# Minibinder variants against a bacterial protein-tyrosine-phosphatase

The target is a bacterial protein-tyrosine-phosphatase.

Target sequence: MVKVLFVCLGNICRSPLAEGIMMKKLQEEGLEEKVYVDSAGTGSWHLGEQPDDRTFKVARKNGITLESLARQVSLDDLEMFDYILVMDENNLANVKQLDAEGYHHPKIYLMRDFEPSANQHPVPDPFWGTDEEFEHIHEVLNMALEYFIEHLKASSKL

Starting binder sequence: MLEFYKEKMLEAIEEYKEKFGKEEKPAKLADKQREEVEQVDDLDMLKAYYQQLRAAIGLEPFEEEN

Co-folded model of the target and the binder:
């Protein structure tokens, strides 16, 4: 079973949506028994909160179920998960700092690292933005996760 | 440093509310965040949210003095 963790700052917008999108895609392909999916945040501001109402809105519009409560990423996560997908460079730096020895750094990827072009574009934090920015984040994550699932298939992880 | 960034964040939240707060959702977001800032103990997240909020209201990134 492949274990995948999505990480953003607050665990109420980007990473819960990525988790929901991934679960929906896995179910559509009959792969849900082969992949364990979770999400977490680098910060502690929103601990215990449900996803943002705007995250729920875009998820519902696209047939996505969200059930997570915000939690903080830990070193135990770096040990447990096979893939740790972060949304931006700040997330990347913060997750790497949990692993001072660098042992788990090869597991840590930017969300868009699996796309065919060498892109350095983050998944921007929509927290202070509009519903349109949440819709954009859904489109970006949906595309990125199609490529990530293709990576999992091509690498014989599934 | 924590109290310094709380003051900066509160100032930026008020500017956000002045700019967008005629609409219900931005006003509620601003009010909720103003209340939550008082209890924050995560400096790194506070800095990150402050920089994001500055961008949302059209300001340049905040430059810390070295």
């Amino acid at each position: 079973m492949v274990k995948v963790l999505f990480v953003c700052l607050g665990n109420i917008c980007r990473s819960p949506l990525a988790e929901g999108i991934m679960m929906k895609k896995l179910q559509e392909e009959g792969l849900e028994e082969k992949v364990y999916v979770d999400s977490a945040g680098t910060g502690s501001w929103h601990l215990g909160e449900q996803p943002d109402d705007r995250t729920f809105k875009v998820a519902r519009k696209n047939g996505i179920t969200l059930e997570s409560l915000a939690r903080q990423v830990s070193l135990d996560d770096l040990e447990m998960f096979d893939y740790i997908l972060v949304m931006d460079e700040n997330n990347l730096a913060n997750v790497k700092q949990l692993d001072a020895e660098g042992y788990h750094h090869p597991k840590i990827y930017l969300m868009r690292d699996f796309e065919p072009s060498a892109n350095q574009h983050p998944v921007p934090d929509p927290f202070w933005g509009t519903d349109e920015e949440f819709e954009h984040i859904h489109e970006v994550l949906n595309m990125a996760l199609e490529y990530f699932i293709e990576h999992l298939k091509a690498s014989s992880k599934l | 440093m924590l109290e310094f960034y709380k003051e900066k964040m509160l100032e930026a939240i008020e500017e956000y509310k002045e700019k967008f707060g005629k609409e219900e959702k931005p006003a509620k977001l601003a009010d909720k965040q103003r209340e939550e800032v008082e209890q924050v103990d995560d400096l790194d997240m506070l800095k990150a949210y402050y920089q994001q909020l500055r961008a949302a209201i059209g300001l340049e990134p905040f430059e810390e003095e070295n």

All structures here are computed, so every effect on binding is a prediction rather than a measurement.

## Binder helices 2 and 3

The first mutant combines L29→S, Y49→S and L53→I, and ranks far lower than the starting binder. In that parent sequence, L29 lies against target F127 and W128, L53 against W128, and Y49 against L9, W45, H46 and F127, with a hydrogen bond to H46. The mutant has no reliable modeled pose. The small serines probably remove much of this packing, but the three effects cannot be separated.

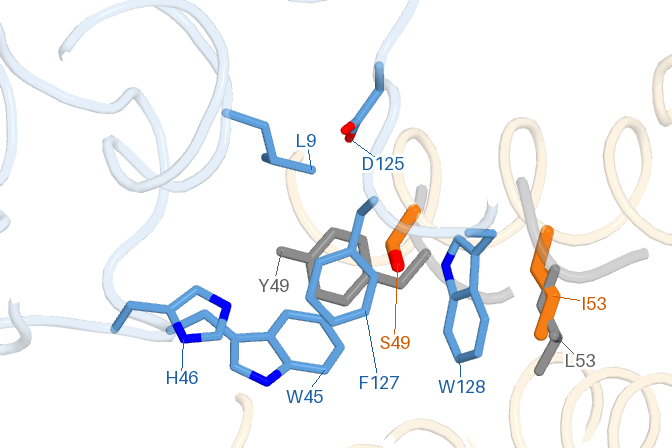
Binder Y49→S and L53→I near target W45, H46, F127 and W128, with old side chains in gray, new ones in orange and target residues in blue. Dashes in these pictures mark polar contacts in a single prediction; the discussion ignores those that don't recur across predictions.

E36→F, in helix 2, is expected to reduce affinity sharply. The glutamate packs and hydrogen-bonds with target W45, although it sits near the like-charged E49. Phenylalanine cannot make that bond, which may be why no convincing complex emerges.

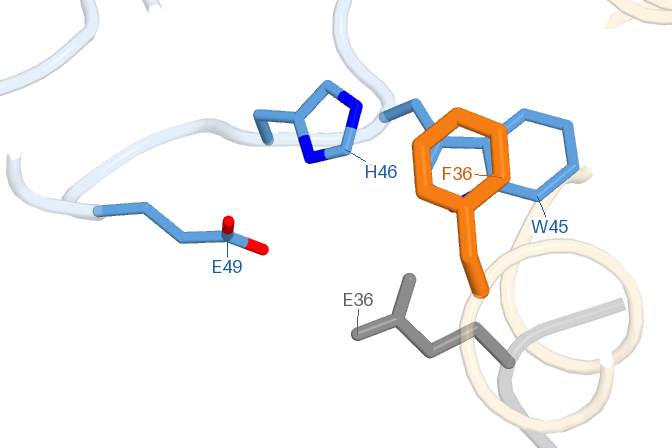
E36→F, laid onto the parent's pose, beside target W45, H46 and E49.

## Helix 3 near target W128 and D125

A56→V is expected to enhance affinity. Both residues only graze target W128, so the direct contact does not explain the gain. Elsewhere, binder Q33 gains a hydrogen bond to target W45 and the Y49 backbone gains one to W128, while binder M9 leaves W128. This mutant becomes the parent sequence.

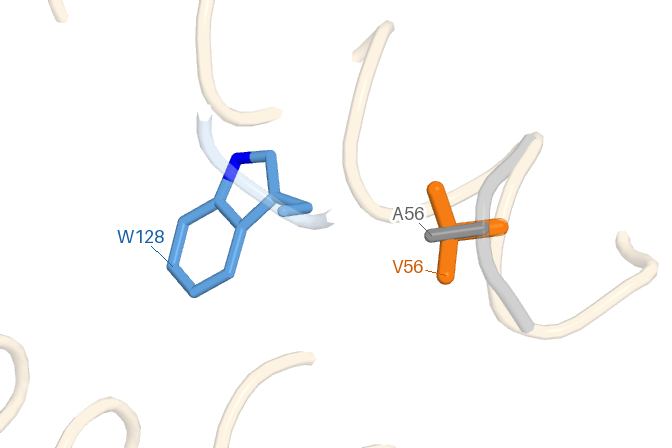
A56→V next to target W128.

With V56→P, the design ranks far lower. Valine's light contact with target W128 gives way to an uncertain pose, plausibly because proline lacks a backbone NH and distorts helix 3.

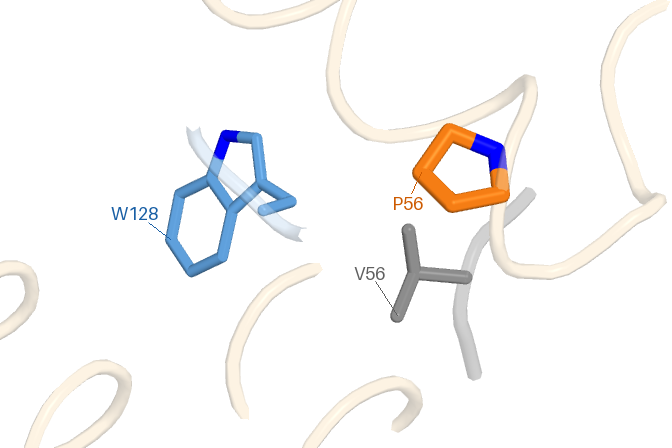
V56→P next to target W128.

Q52→L leaves predicted affinity about unchanged. Leucine gives up glutamine's hydrogen bond to target D125 but packs against both D125 and W128. Binder M9 and I13 also settle against W128, while Q33 loses its bond to W45. Added packing may offset the lost bonds, and the parent sequence is kept.

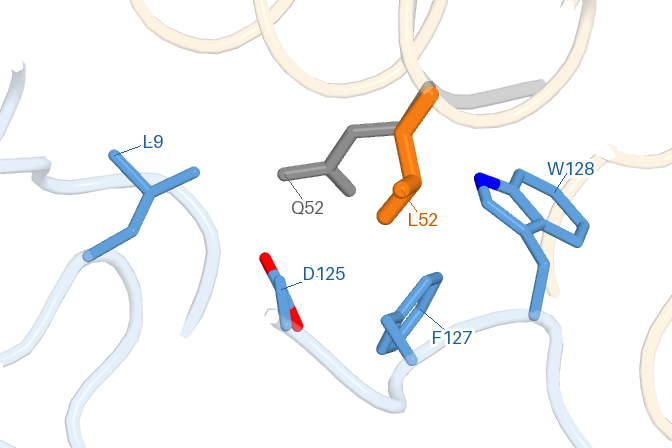
Q52→L near target D125 and W128.

## Around target W45 and S44

Together, L46→I, Y49→F and V56→A are expected to hurt considerably. Binder I46 still meets target W45, and A56 packs against W128. F49 keeps its aromatic neighbors but loses target L9 and the hydrogen bonds to H46 and W128. Despite some new contacts, the binder's K32 salt bridge to target E49 and its D42 bonds to S44 also disappear. The polar losses may explain the drop, though this mutant isolates no single change.

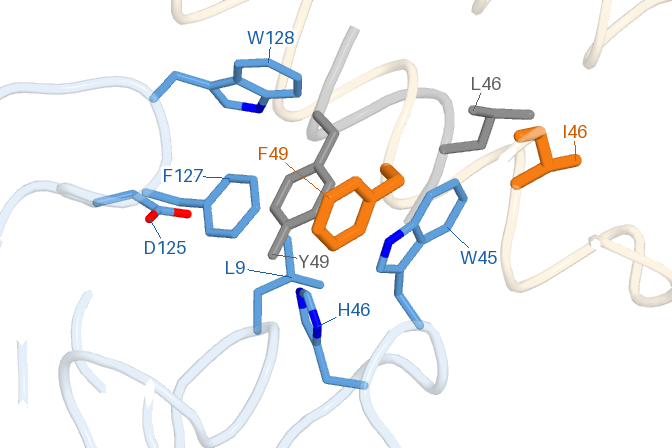
Y49→F and L46→I near target L9, W45, H46 and F127.

The L46→E mutant ranks far lower and cannot be placed reliably on the target. Binder L46, in helix 3, rests on target W45, where a charged carboxylate is probably a poor substitute for a nonpolar side chain.

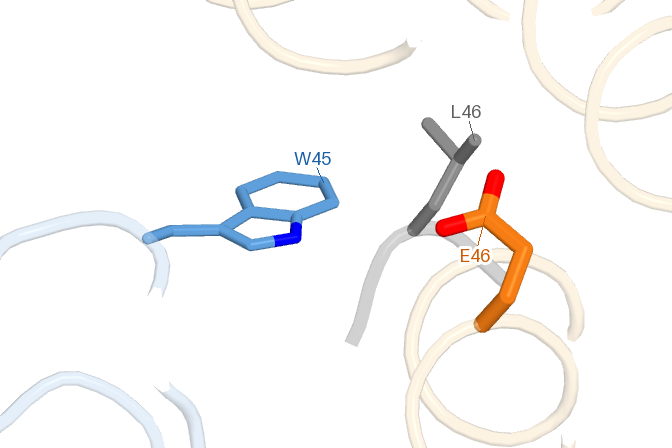
L46→E beside target W45.

Combining E36→L, L53→I and V56→L is expected to reduce affinity greatly. The original residues contact target W45 (E36) and W128 (L53 and, lightly, V56), whereas the mutant has no dependable pose. Leucine, like phenylalanine, cannot supply the hydrogen bond at position 36, but the other changes may also contribute.

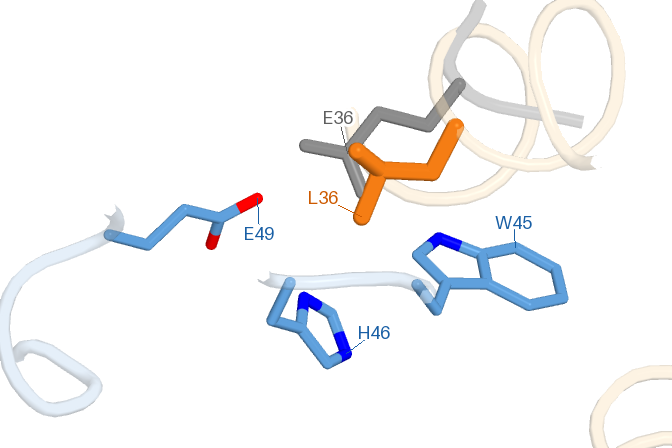
E36→L, overlaid on the parent's pose, near target W45, H46 and E49.

A mutant carrying K32→L, D42→S and V56→A ranks far below the parent sequence. It removes the lysine that pairs with target E49 and the loop aspartate that hydrogen-bonds to target S44, and it undoes the earlier gain at position 56. With no clear pose, the share of each change is unknown.

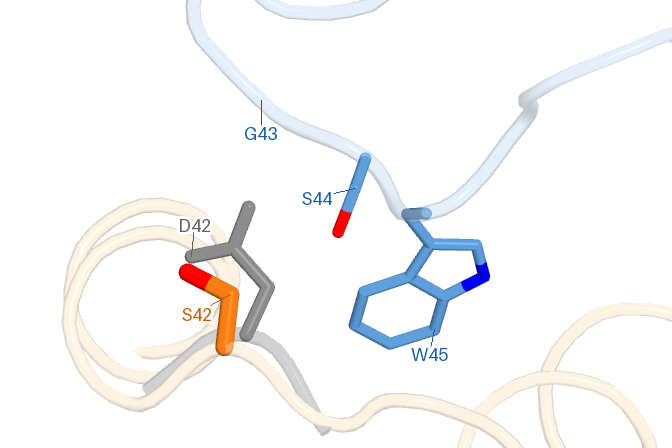
D42→S, overlaid on the parent's pose, near target G43, S44 and W45.

## Contacts from all three helices

Y16→M, in helix 1, is expected to hurt substantially. Methionine still packs against target W128, as tyrosine does, and binder M9 and Q52 join it there, but K32 loses its salt bridge to target E49. An aromatic ring may support the binding geometry better, although the contacts explain the large drop only in part.

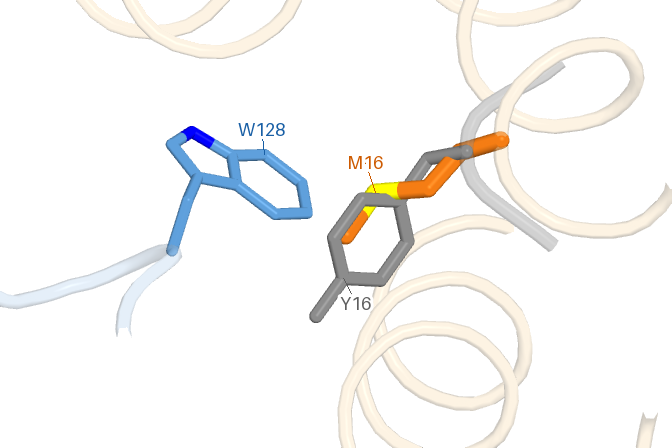
Y16→M beside target W128.

The combination I13→L, L29→A and E36→K ranks far lower, and its placement is unresolved. In the parent sequence, I13 only brushes target W128, L29 packs against F127 and W128, and E36 bonds to W45. Lysine might be expected to suit the nearby target E49, but any such benefit fails to offset the rest of this combination.

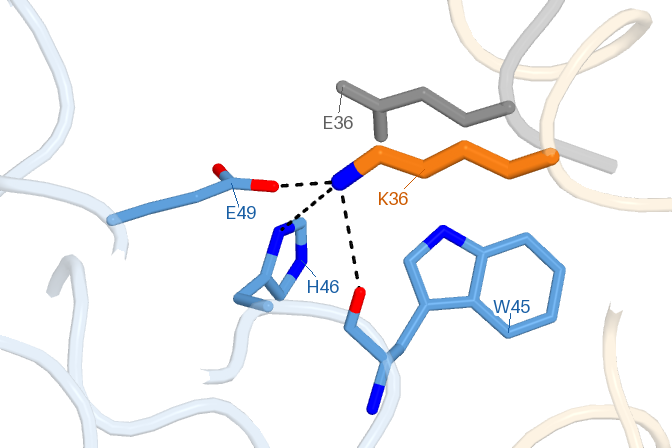
E36→K near target W45, H46 and E49.

On its own, Y49→F is expected to reduce affinity severely. The change removes only a hydroxyl from the ring that sits among target L9, W45, H46 and F127, yet no trustworthy pose remains. The hydrogen bond to H46 therefore appears important, consistent with both earlier mutants that replace this tyrosine.

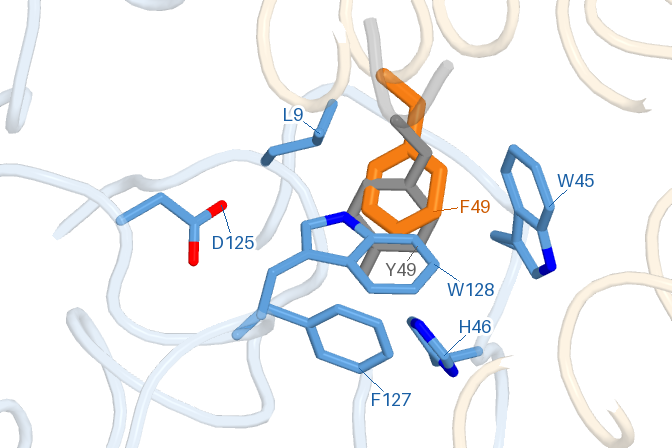
Y49→F among target L9, W45, H46 and F127.

## Helix 2 and the adjoining loop

L29→I ranks lower. Isoleucine keeps the contact with target W128 but trades F127 for R54, and the binder's Y49 backbone loses its hydrogen bond to W128. Leucine's shape seems better suited to reaching F127.

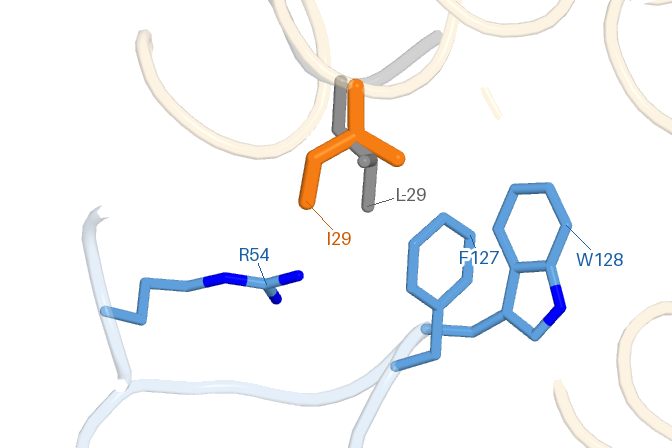
L29→I near target R54, F127 and W128.

D42→S alone is expected to hurt markedly, and the model settles on no definite pose. This binder loop aspartate hydrogen-bonds to both the side chain and the backbone of target S44, an arrangement that the shorter, neutral serine probably cannot reproduce. The change could by itself account for the drop in the earlier triple mutant containing it.

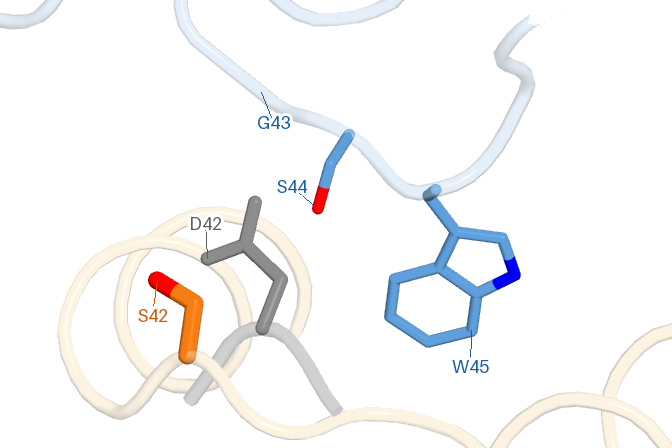
D42→S near target G43, S44 and W45.

K25→Q, in helix 2, is expected to help. Lysine forms a salt bridge with target D131 but also lies close to the positive K57. Glutamine has neither interaction and packs against target R54 instead. Relief of repulsion, together with the new packing, appears to outweigh the lost bridge, and the change is carried forward.

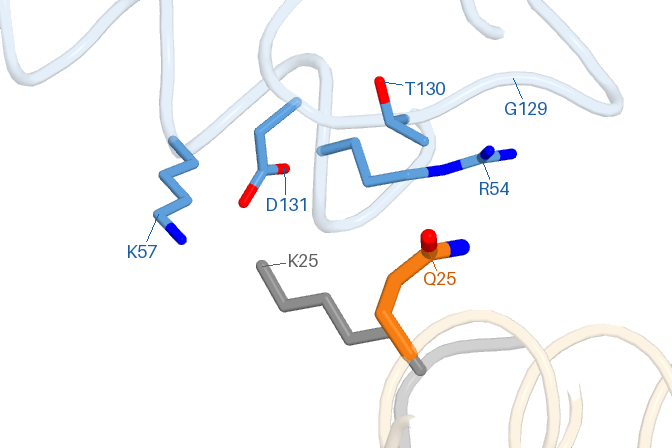
K25→Q near target R54, K57 and D131.

## Side chains surrounding target W128

With Q33→L, L53→V and V56→R, the design ranks higher. L33 trades glutamine's hydrogen bond to target W45 for packing and keeps F127 and W128, while V53 stays against W128. Where valine barely reaches W128, R56 packs against it, hydrogen-bonds to its backbone and forms a salt bridge with target E133.

Binder Q52 also gains a hydrogen bond to W128, Y49 swaps its backbone bond to that residue for packing, and L29 loses touch with it. Nonpolar contact with the rings and a charge pair beside them plausibly both help, but no change can be credited alone. All three enter the parent sequence.

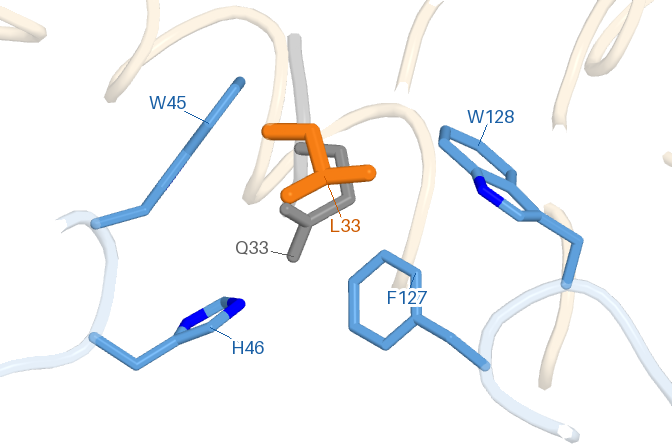
Q33→L among target W45, F127 and W128.

Q52→Y is expected to reduce affinity. Glutamine now packs and hydrogen-bonds with both target D125 and W128. Tyrosine keeps the D125 packing and bonds to target N90, but loses both original bonds and the W128 contact. Since leucine retains W128 packing and is tolerated in an earlier parent, losing that contact may be the more telling difference.

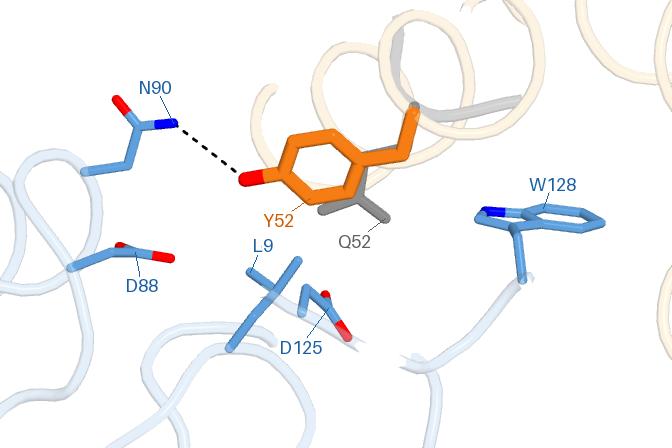
Q52→Y near target N90, D125 and W128.

L33→I ranks about level with the parent sequence. Either side chain contacts target W45, F127 and W128, suggesting that this site accepts both shapes. Binder I13 and L29 gain packing on W128, while M9 loses W45. Leucine is retained.

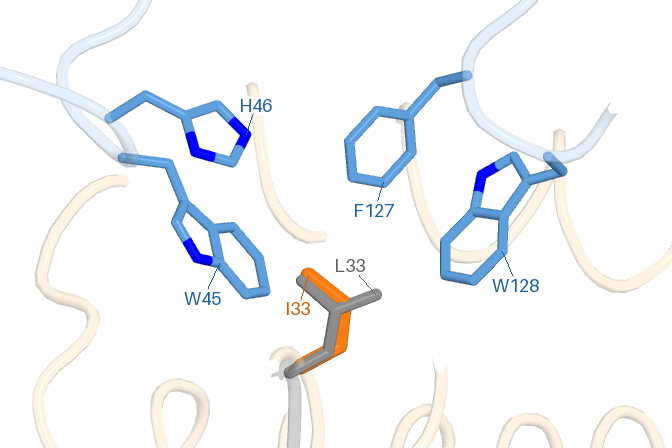
L33→I among target W45, F127 and W128.

## The complete interface

The best design carries K25→Q, Q33→L, L53→V and A56→R relative to the start. It ranks far higher than the starting binder, and its interface is predicted with confidence.

Final binder sequence: MLEFYKEKMLEAIEEYKEKFGKEEQPAKLADKLREEVEQVDDLDMLKAYYQQVRARIGLEPFEEEN

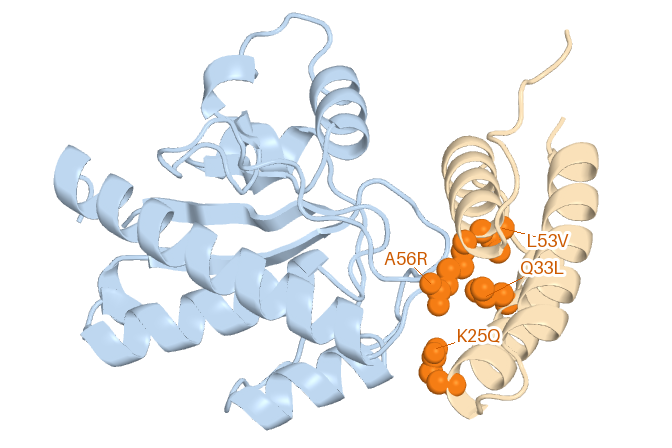
The final complex, with the target in pale blue, the binder in pale orange and side chains that differ from the start as orange spheres.

The predictions favor a binder that covers target W45, F127 and W128 with nonpolar and aromatic side chains. Binder Y16, L29, L33, L46, Y49 and V53 provide this surface, supported by M9, V37, V40 and M45, which are never varied. Position 16 does better with tyrosine than methionine, position 29 prefers leucine to isoleucine, and position 33 accepts either of those two.

Specific polar groups appear to hold this surface in place: the binder's Y49 hydroxyl at target H46, D42 at S44 and E36 at W45, with K32 paired to E49. At the edges, the models favor neutral glutamine at 25, glutamine or possibly leucine at 52 and, as part of a combined change, arginine at 56 reaching target W128 and E133. They disfavor removing the hydrogen-bonding groups at binder positions 36, 42 and 49, and placing a negative charge at 46, tyrosine at 52 or proline at 56.